The starting design was an 88-residue helical minibinder against a RimJ/RimL-family protein N-acetyltransferase from Bacteroidota, possibly one domain of a larger protein. All structures and binding effects described here were computed, and none was measured.

Target sequence: MSNIIIKRVTLHDIEALQQIGRQTFAETFAPFNSAENMATYLEEGFAYDKLAAELQKENSEFYFAMLDNAVIGYLKLNTGDTQTELKEQGALEIERIYVQQEFHGKRVGQLLYDKAIAVAIEKQVQYVWLGVWEKNSRAIRFYQKNGFVAFDKHLFQLGNDVQTDFMMRKRLDGSLEIQPLLENENVILYPLRESDFDSLYAVASDPKVWEQHPNKNRWQLEVFRTFFDGAIQSKGAFKIVDKTTGKAIGCTRFYDYNPQEKSIFIGYTFYGTISWGKGINQQVKALMLEYIFPFVNQVFLHVGAHNIRSQIAVGRTGAKKIGEQAVAYFGETSLLNFVYVIEKESWRM

Starting design: MSKALKLFIEEISEKFNLDEEEIEKLEKFAEKLSKEENVSEVKLRRFVFEDEEGKELYKSLKKKMSGKAFWMMVYMIAFLLFGKPPII

In silico complex, binder last:
Amino acid sequence: MSNIIIKRVTLHDIEALQQIGRQTFAETFAPFNSAENMATYLEEGFAYDKLAAELQKENSEFYFAMLDNAVIGYLKLNTGDTQTELKEQGALEIERIYVQQEFHGKRVGQLLYDKAIAVAIEKQVQYVWLGVWEKNSRAIRFYQKNGFVAFDKHLFQLGNDVQTDFMMRKRLDGSLEIQPLLENENVILYPLRESDFDSLYAVASDPKVWEQHPNKNRWQLEVFRTFFDGAIQSKGAFKIVDKTTGKAIGCTRFYDYNPQEKSIFIGYTFYGTISWGKGINQQVKALMLEYIFPFVNQVFLHVGAHNIRSQIAVGRTGAKKIGEQAVAYFGETSLLNFVYVIEKESWRM
Amino acid sequence: MSKALKLFIEEISEKFNLDEEEIEKLEKFAEKLSKEENVSEVKLRRFVFEDEEGKELYKSLKKKMSGKAFWMMVYMIAFLLFGKPPII
């Protein structure tokens, strides 16, 4: 009903940007700073040349939400090197969606968000991402409803409280998001990164970890490096961390998503011996299954025929053995595996 | 360092009775932050809690200012460096 227009901010709009910035920023900081010094801060901070330089950056875009020539909100987008972190070339960051309080609940935020997505599609990015404070429940719900999932988190201290910032993303390249951040009270699964090698090898270098696995030699550095490189290349692997110790305790992976069959595999799972027999695998599988079953109807697992530990662990998830198959793992000879399935309808009836 | 940023550091130093070591840490933090291409509210918090100089600054100043005052100071430094629209 209201004639709300989304307008790209240009050099012709710098005076409007200065005016809004000076008013709201001064009100925020006036009690903190002397009145004498505030004029100097605002003059330099909102200087024409600073704002003009920002607006002329190829990878930086501002948009206003306008109602009857009044600015009632704005949107800031970053790509390339202007992204505040990560700086992946195939990504677009929503740095800020701001809506004046009196216009909350009137879909202005949705209009600004829709513009962000339109820009992301035009630029053919792989995903859109943002950071958000854990306690900003309204923003988190808004982005979750729009298909965003958390993929990282960072702790910070505010006075005596420990607070969390989440990083959330939405893929736009048609691929399924198979590396979300997953956690419960005891464990957290991070998307696997190159920097995780040493912490995972500290676990994997124990030969006992691999005694019943198809390749018993993965404790050897060169062999584990090949395994780890495969995990990174899969873009579906997780580092598993024990939240009470803060230490890596193992690795697992989503792989071989089949959109036509609506199925996916979970596997390449190992845990350090300290973590055995503590129900950790059941918790990890529950997190992964709860996440993935909205997108698939079946989850498959291959478990080595001689891997009794993994067969017992898989059985505890409610998986059913459906067959046997010779499987050749990356860089290895073909070995007999048991095939298990977990059906969506059987999971948490 | 810009005229406004130097003035702000002087104002904060006087308001909270910062000693020479604390002022030096604040200046080093501001210098390191100034090397970033762009920052967000989330990135600023990471500069304090994940960066060694940010951690040292927070550790040094938490005895002399409230958490709110500390974050207002950090946001003001970012404003003077980057000219960002209002954070709140």

The binder's first helix lay along target N37, Y41 and E44, and its fifth covered the aromatic patch of target F25, F29 and F32. Its third helix met the target strands carrying H154, F156 and D165, while loops reached target T84, E95 and R96. Each candidate was compared with the parent sequence, the best design up to that point.

## Candidate 1

The binder's mutations were L to F at position 7, E to Q at 37 and M to I at 76. L7 had rested on target N37, T40 and Y41, E37 had paired with K57, and M76 had touched F25, F29 and Y41. Computed binding went down. F7 kept only target N37, Q37 lost the salt bridge, and I76 traded Y41 for F32. Weaker packing around target Y41 may have contributed.

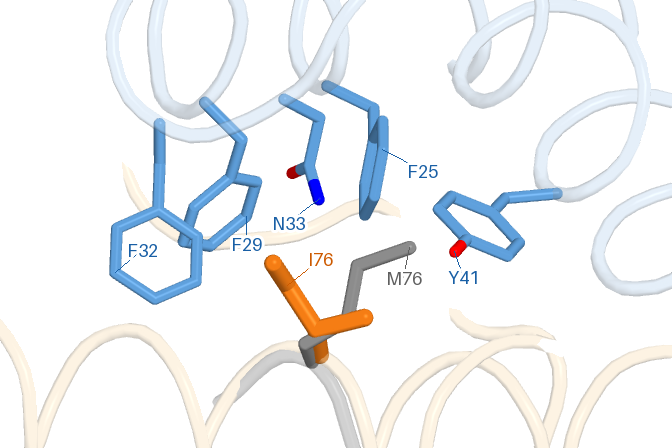
M to I at position 76 near target F25, F29, F32 and Y41, with the old side chain gray, the new one orange and target residues blue. Each close-up shows one of several predicted models, with close polar atoms joined by dashes; a bond that most other predictions lack is treated as absent in the text.

## Candidate 2

A to G at position 4 removed a methyl group that lay against target E44. This was predicted to be tolerated, though with no gain to carry forward. G4 kept the backbone hydrogen bond to E44, and the methyl apparently added little.

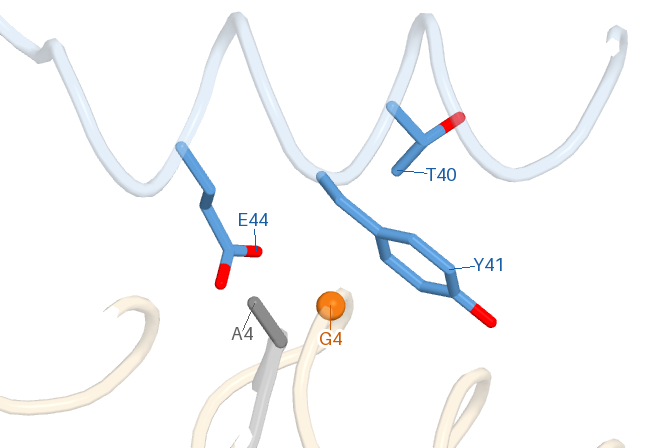
A to G at position 4, beside target T40, Y41 and E44.

## Candidate 3

L to K at position 5 replaced a first-helix residue with no lasting target contact. Computed binding went up, and this became the parent sequence. K5 formed a salt bridge with target E44, which probably outweighed the loss of binder A4's hydrogen bond to that residue.

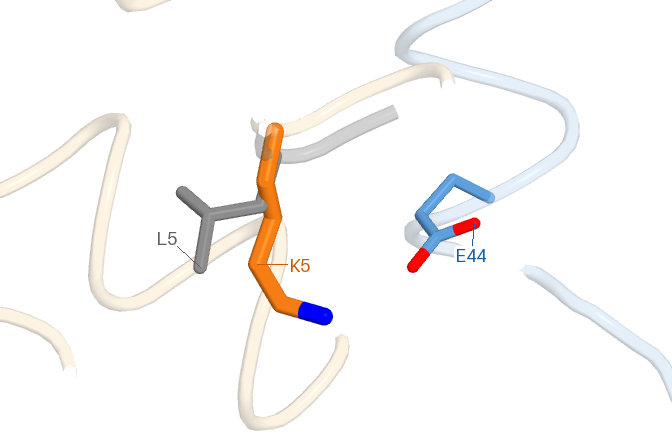
L to K at position 5, with target E44.

## Candidate 4

G to Q at position 83 added a side chain to a loop that only grazed target G45, F46 and L51. The candidate came out behind in the prediction. Q83 leaned on target G45 and K50, but binder F79 lost target L42 and binder N38 lost target E95. The loop may have needed glycine's small size or flexibility.

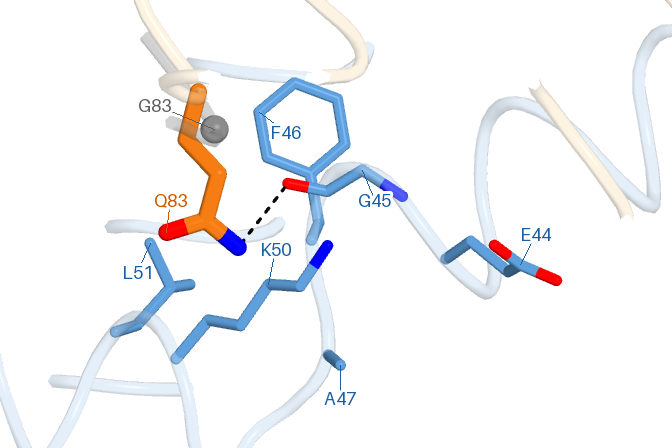
G to Q at position 83, near target G45, F46, K50 and L51.

## Candidate 5

This candidate combined L to E at position 7, R to N at 46 and Y to S at 58. L7 had sat against target N37, T40 and Y41, R46 had bonded to E85 and H154, and Y58 had touched Q157. The set was predicted to be severely damaging, and no reliable binding pose emerged. Losing both hydrophobic packing and a salt bridge was a plausible cause.

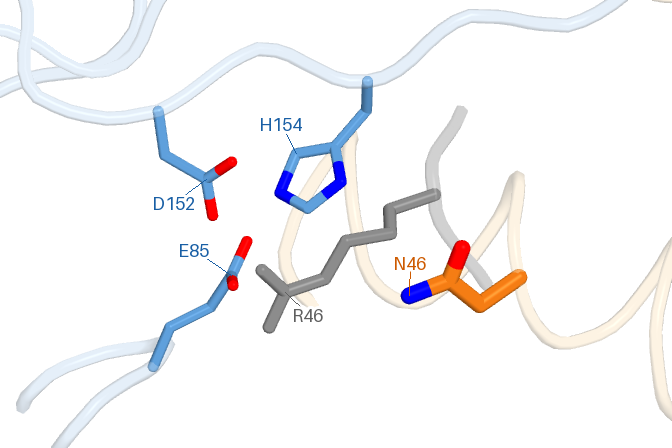
R to N at position 46, with target E85, D152 and H154.

## Candidate 6

N to E at position 38 altered a loop residue that touched target T84 and hydrogen-bonded to E95 and the T82 backbone. Computed binding stayed about level, and the parent sequence was kept. The binder shifted and E38 paired with target K57, perhaps offsetting the lost bonds.

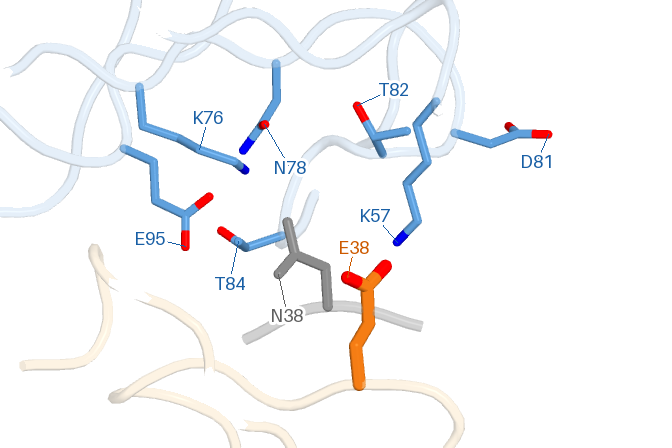
N to E at position 38, among target K57, T82, T84 and E95.

## Candidate 7

The mutations were L to N at position 7, V to N at 39 and Y to F at 75. L7 had contacted target N37, T40 and Y41, V39 had brushed T84 and E95, and Y75 had met F29. Computed binding went down sharply. N7 scarcely reached the target, and N39 and F75 held no stable contact. Asparagine was probably a poor substitute for leucine's nonpolar surface, though its share of the loss was unknown.

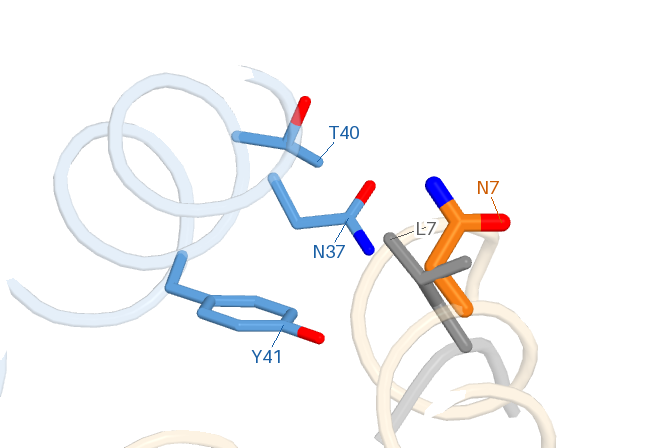
L to N at position 7, facing target N37, T40 and Y41.

## Candidate 8

E to R at position 50 reversed a charge in glancing contact with target H154. The swap was predicted to be tolerated and was not retained. R50 stayed just as peripheral, suggesting that charge mattered little here.

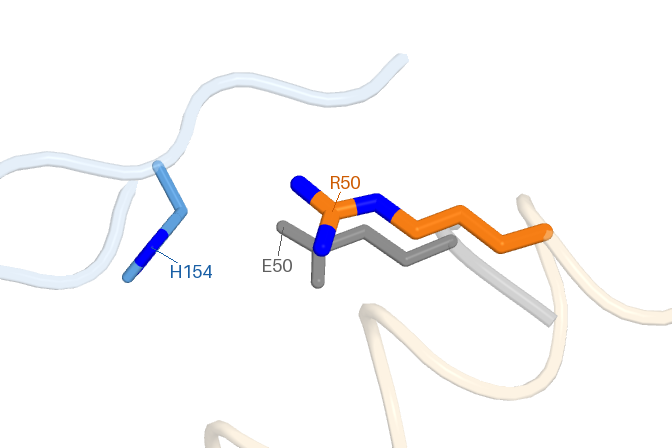
E to R at position 50, next to target H154.

## Candidate 9

R to E at position 46 came with M to Q at 72 and L to M at 80. R46 had engaged target E85 and H154, M72 had covered T28, F29 and F32, and L80 had met Y41, E44 and K50. This candidate fell far behind in the prediction, with no dependable pose. E46 could have repelled target E85, and polar Q72 may have suited the aromatic patch poorly.

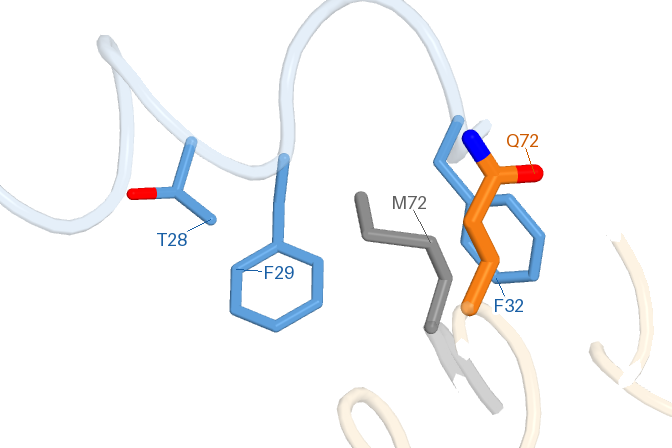
M to Q at position 72, overlaid on the parent's pose, with target T28, F29 and F32.

## Candidate 10

The binder received L to F at position 7, S to L at 40 and L to M at 80. L7 had lain on target N37, T40 and Y41, S40 on T84, and L80 on Y41 and E44. Computed binding went down steeply, and the binder could not be placed with confidence. The larger side chains at 7 and 40 may have crowded the interface.

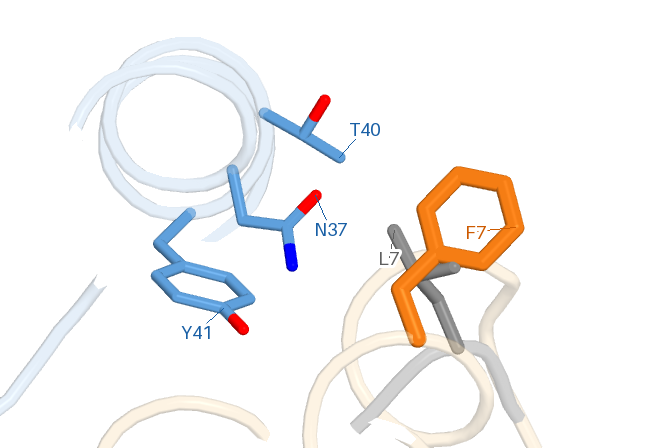
L to F at position 7, beside target N37, T40 and Y41.

## Candidate 11

Here A to I at position 4 joined E to K at 37 and R to L at 45. A4 had touched target E44, E37 had been loosely near K57 and K87, and R45 had rested on F156 while pairing with D165. Together they were predicted to be highly damaging. I4 added target Y41 and L45 kept F156, but the D165 salt bridge vanished and K37 made no lasting contact. The lost charge pair and repulsion from the target's lysines were both possible causes.

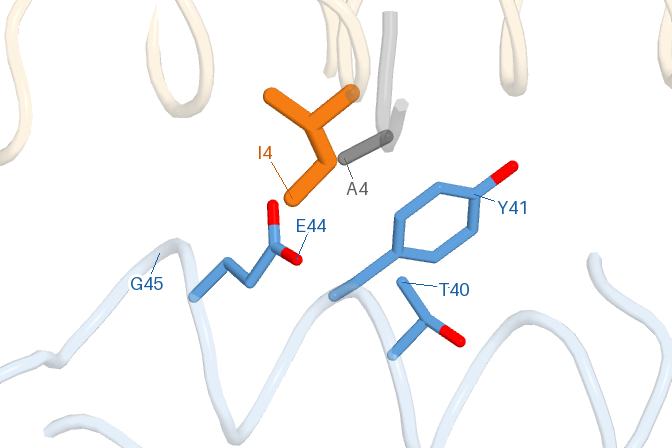
A to I at position 4, near target T40, Y41, E44 and G45.

## Candidate 12

The mutations were A to K at position 4, W to G at 71 and M to W at 76. A4 had met target E44, W71 had spanned F156 to L158, and M76 had nestled among F25, F29 and Y41. The candidate came out far behind in the prediction and lacked a credible pose. Glycine may have destabilized the binder's fifth helix, and tryptophan may have overfilled the space at 76.

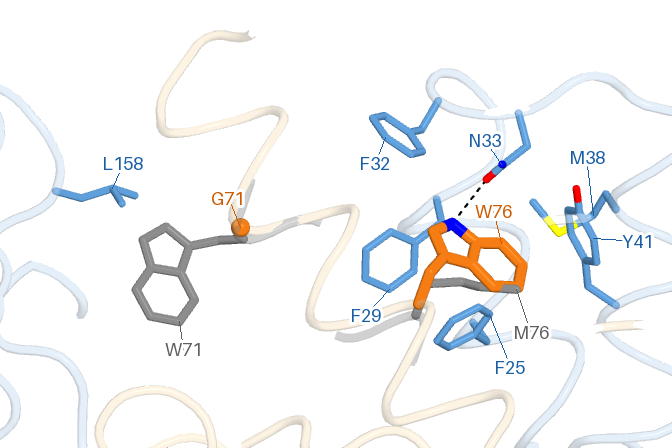
M to W at position 76 and W to G at 71, with target F25, F29, Y41 and L158.

## Candidate 13

A to M at position 4 was combined with W to Q at 71 and F to S at 79. A4 had touched target E44, W71 had engaged F156 to L158, and F79 had contacted F25, Y41, L42, G45 and F46. Computed binding went up, giving a new parent sequence. M4 stretched over target Y41, E44 and G45 and hydrogen-bonded to E44 through the backbone, while Q71 kept only L158 and S79 only F25. Methionine may have taken over some of F79's packing, but no mutation could be credited alone.

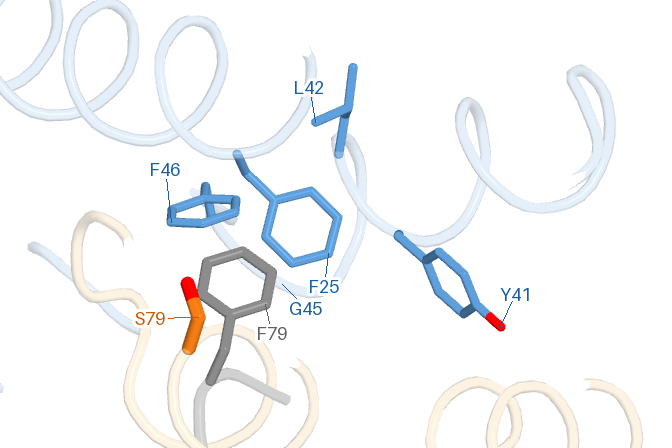
F to S at position 79, among target F25, Y41, L42, G45 and F46.

## Candidate 14

This candidate carried K to L at position 3, V to A at 39 and E to R at 50. K3 had skimmed target T40 and E44, V39 had skimmed T84 and E95, and E50 had hydrogen-bonded to H154. A large drop in computed binding followed. The binder moved, L3 and A39 had no steady contacts, and R50 only brushed target H154 to F156. Since R50 had been tolerated in an earlier parent sequence, the other mutations were likelier causes, although their slight contacts did not explain the drop.

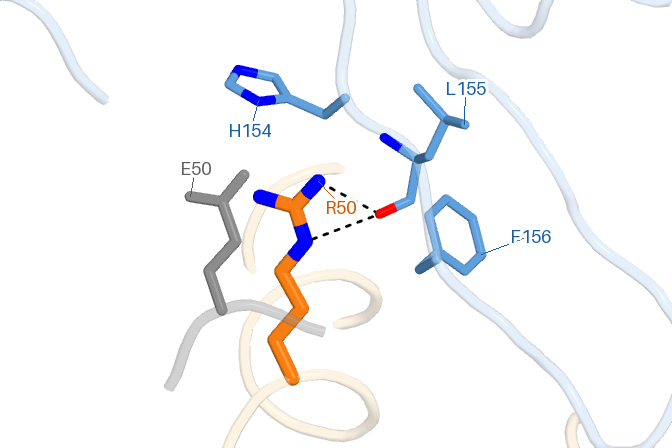
E to R at position 50, alongside target H154, L155 and F156.

## Candidate 15

The mutations were V to L at position 42, F to D at 49 and K to L at 84. V42 had sat on target G131, V132 and D165, F49 had covered F156 to L158, and K84 had paired with E95. They were predicted to be damaging. In a shifted pose, L42 lost target V132, D49 lost L158 but bonded to the Q157 backbone, and L84 left E95. The broken salt bridge may have contributed.

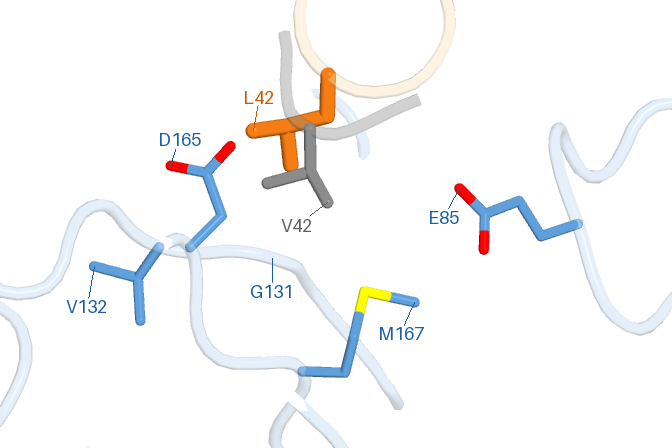
V to L at position 42, with target G131, V132, D165 and M167.

## Candidate 16

F to H at position 49 came with A to Q at 69 and Q to W at 71. F49 had lain across target F156 to L158, A69 had no regular contact, and Q71 had touched L158. The candidate came out ahead in the prediction and became the parent sequence. H49 and the restored W71 each packed against target F156 and hydrogen-bonded to the Q157 backbone, with W71 also covering L158. Q69 stayed off the interface. Rings able to donate hydrogen bonds probably suited this strand, though their effects were not separated.

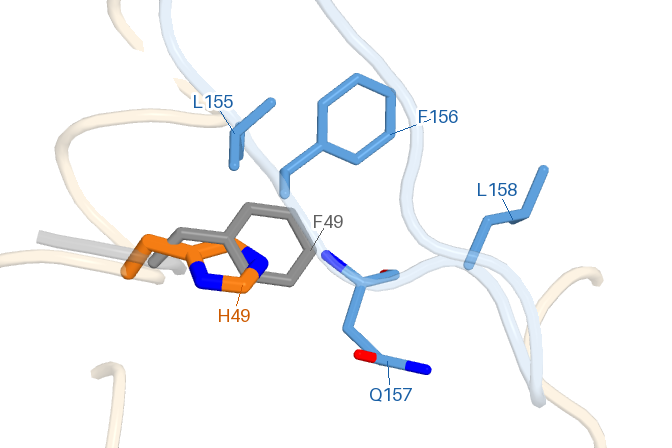
F to H at position 49, against target L155, F156, Q157 and L158.

## The resulting design

Candidate 16 was the best overall, far ahead of the start in computed binding and with a confidently predicted interface. It differed from the start at binder M4, K5, H49, Q69 and S79.

Final sequence: MSKMKKLFIEEISEKFNLDEEEIEKLEKFAEKLSKEENVSEVKLRRFVHEDEEGKELYKSLKKKMSGKQFWMMVYMIASLLFGKPPII

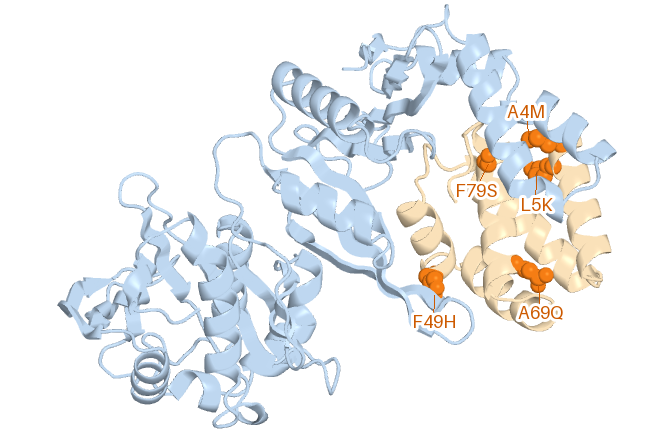
The whole final complex, with the target pale blue, the binder pale orange and side chains that differ from the start as orange spheres.

The predictions favored nonpolar side chains at binder positions 4, 7, 8, 76 and 80, over target Y41, F25 and F29, with M72 on target F32 and polar E11 bonding to target N33, N37 and Y41. The target's F156 to L158 segment suited aromatic hydrogen-bond donors at binder 49 and 71. Positive charges at binder 45, 46 and 84 matched target D165, E85 and E95. Lysine at 5 gave the only predicted gain from a lone mutation, although its salt bridge to target E44 was not among the final contacts.

Binder positions 38 and 50 tolerated the single changes tried, and 79 did not need a ring when M4 was present. The predictions argued against glutamine in place of binder G83. They also disfavored every candidate that replaced binder L7, M76 or L80, or removed the charge of R45, R46 or K84, though those mutations were only ever tried alongside others.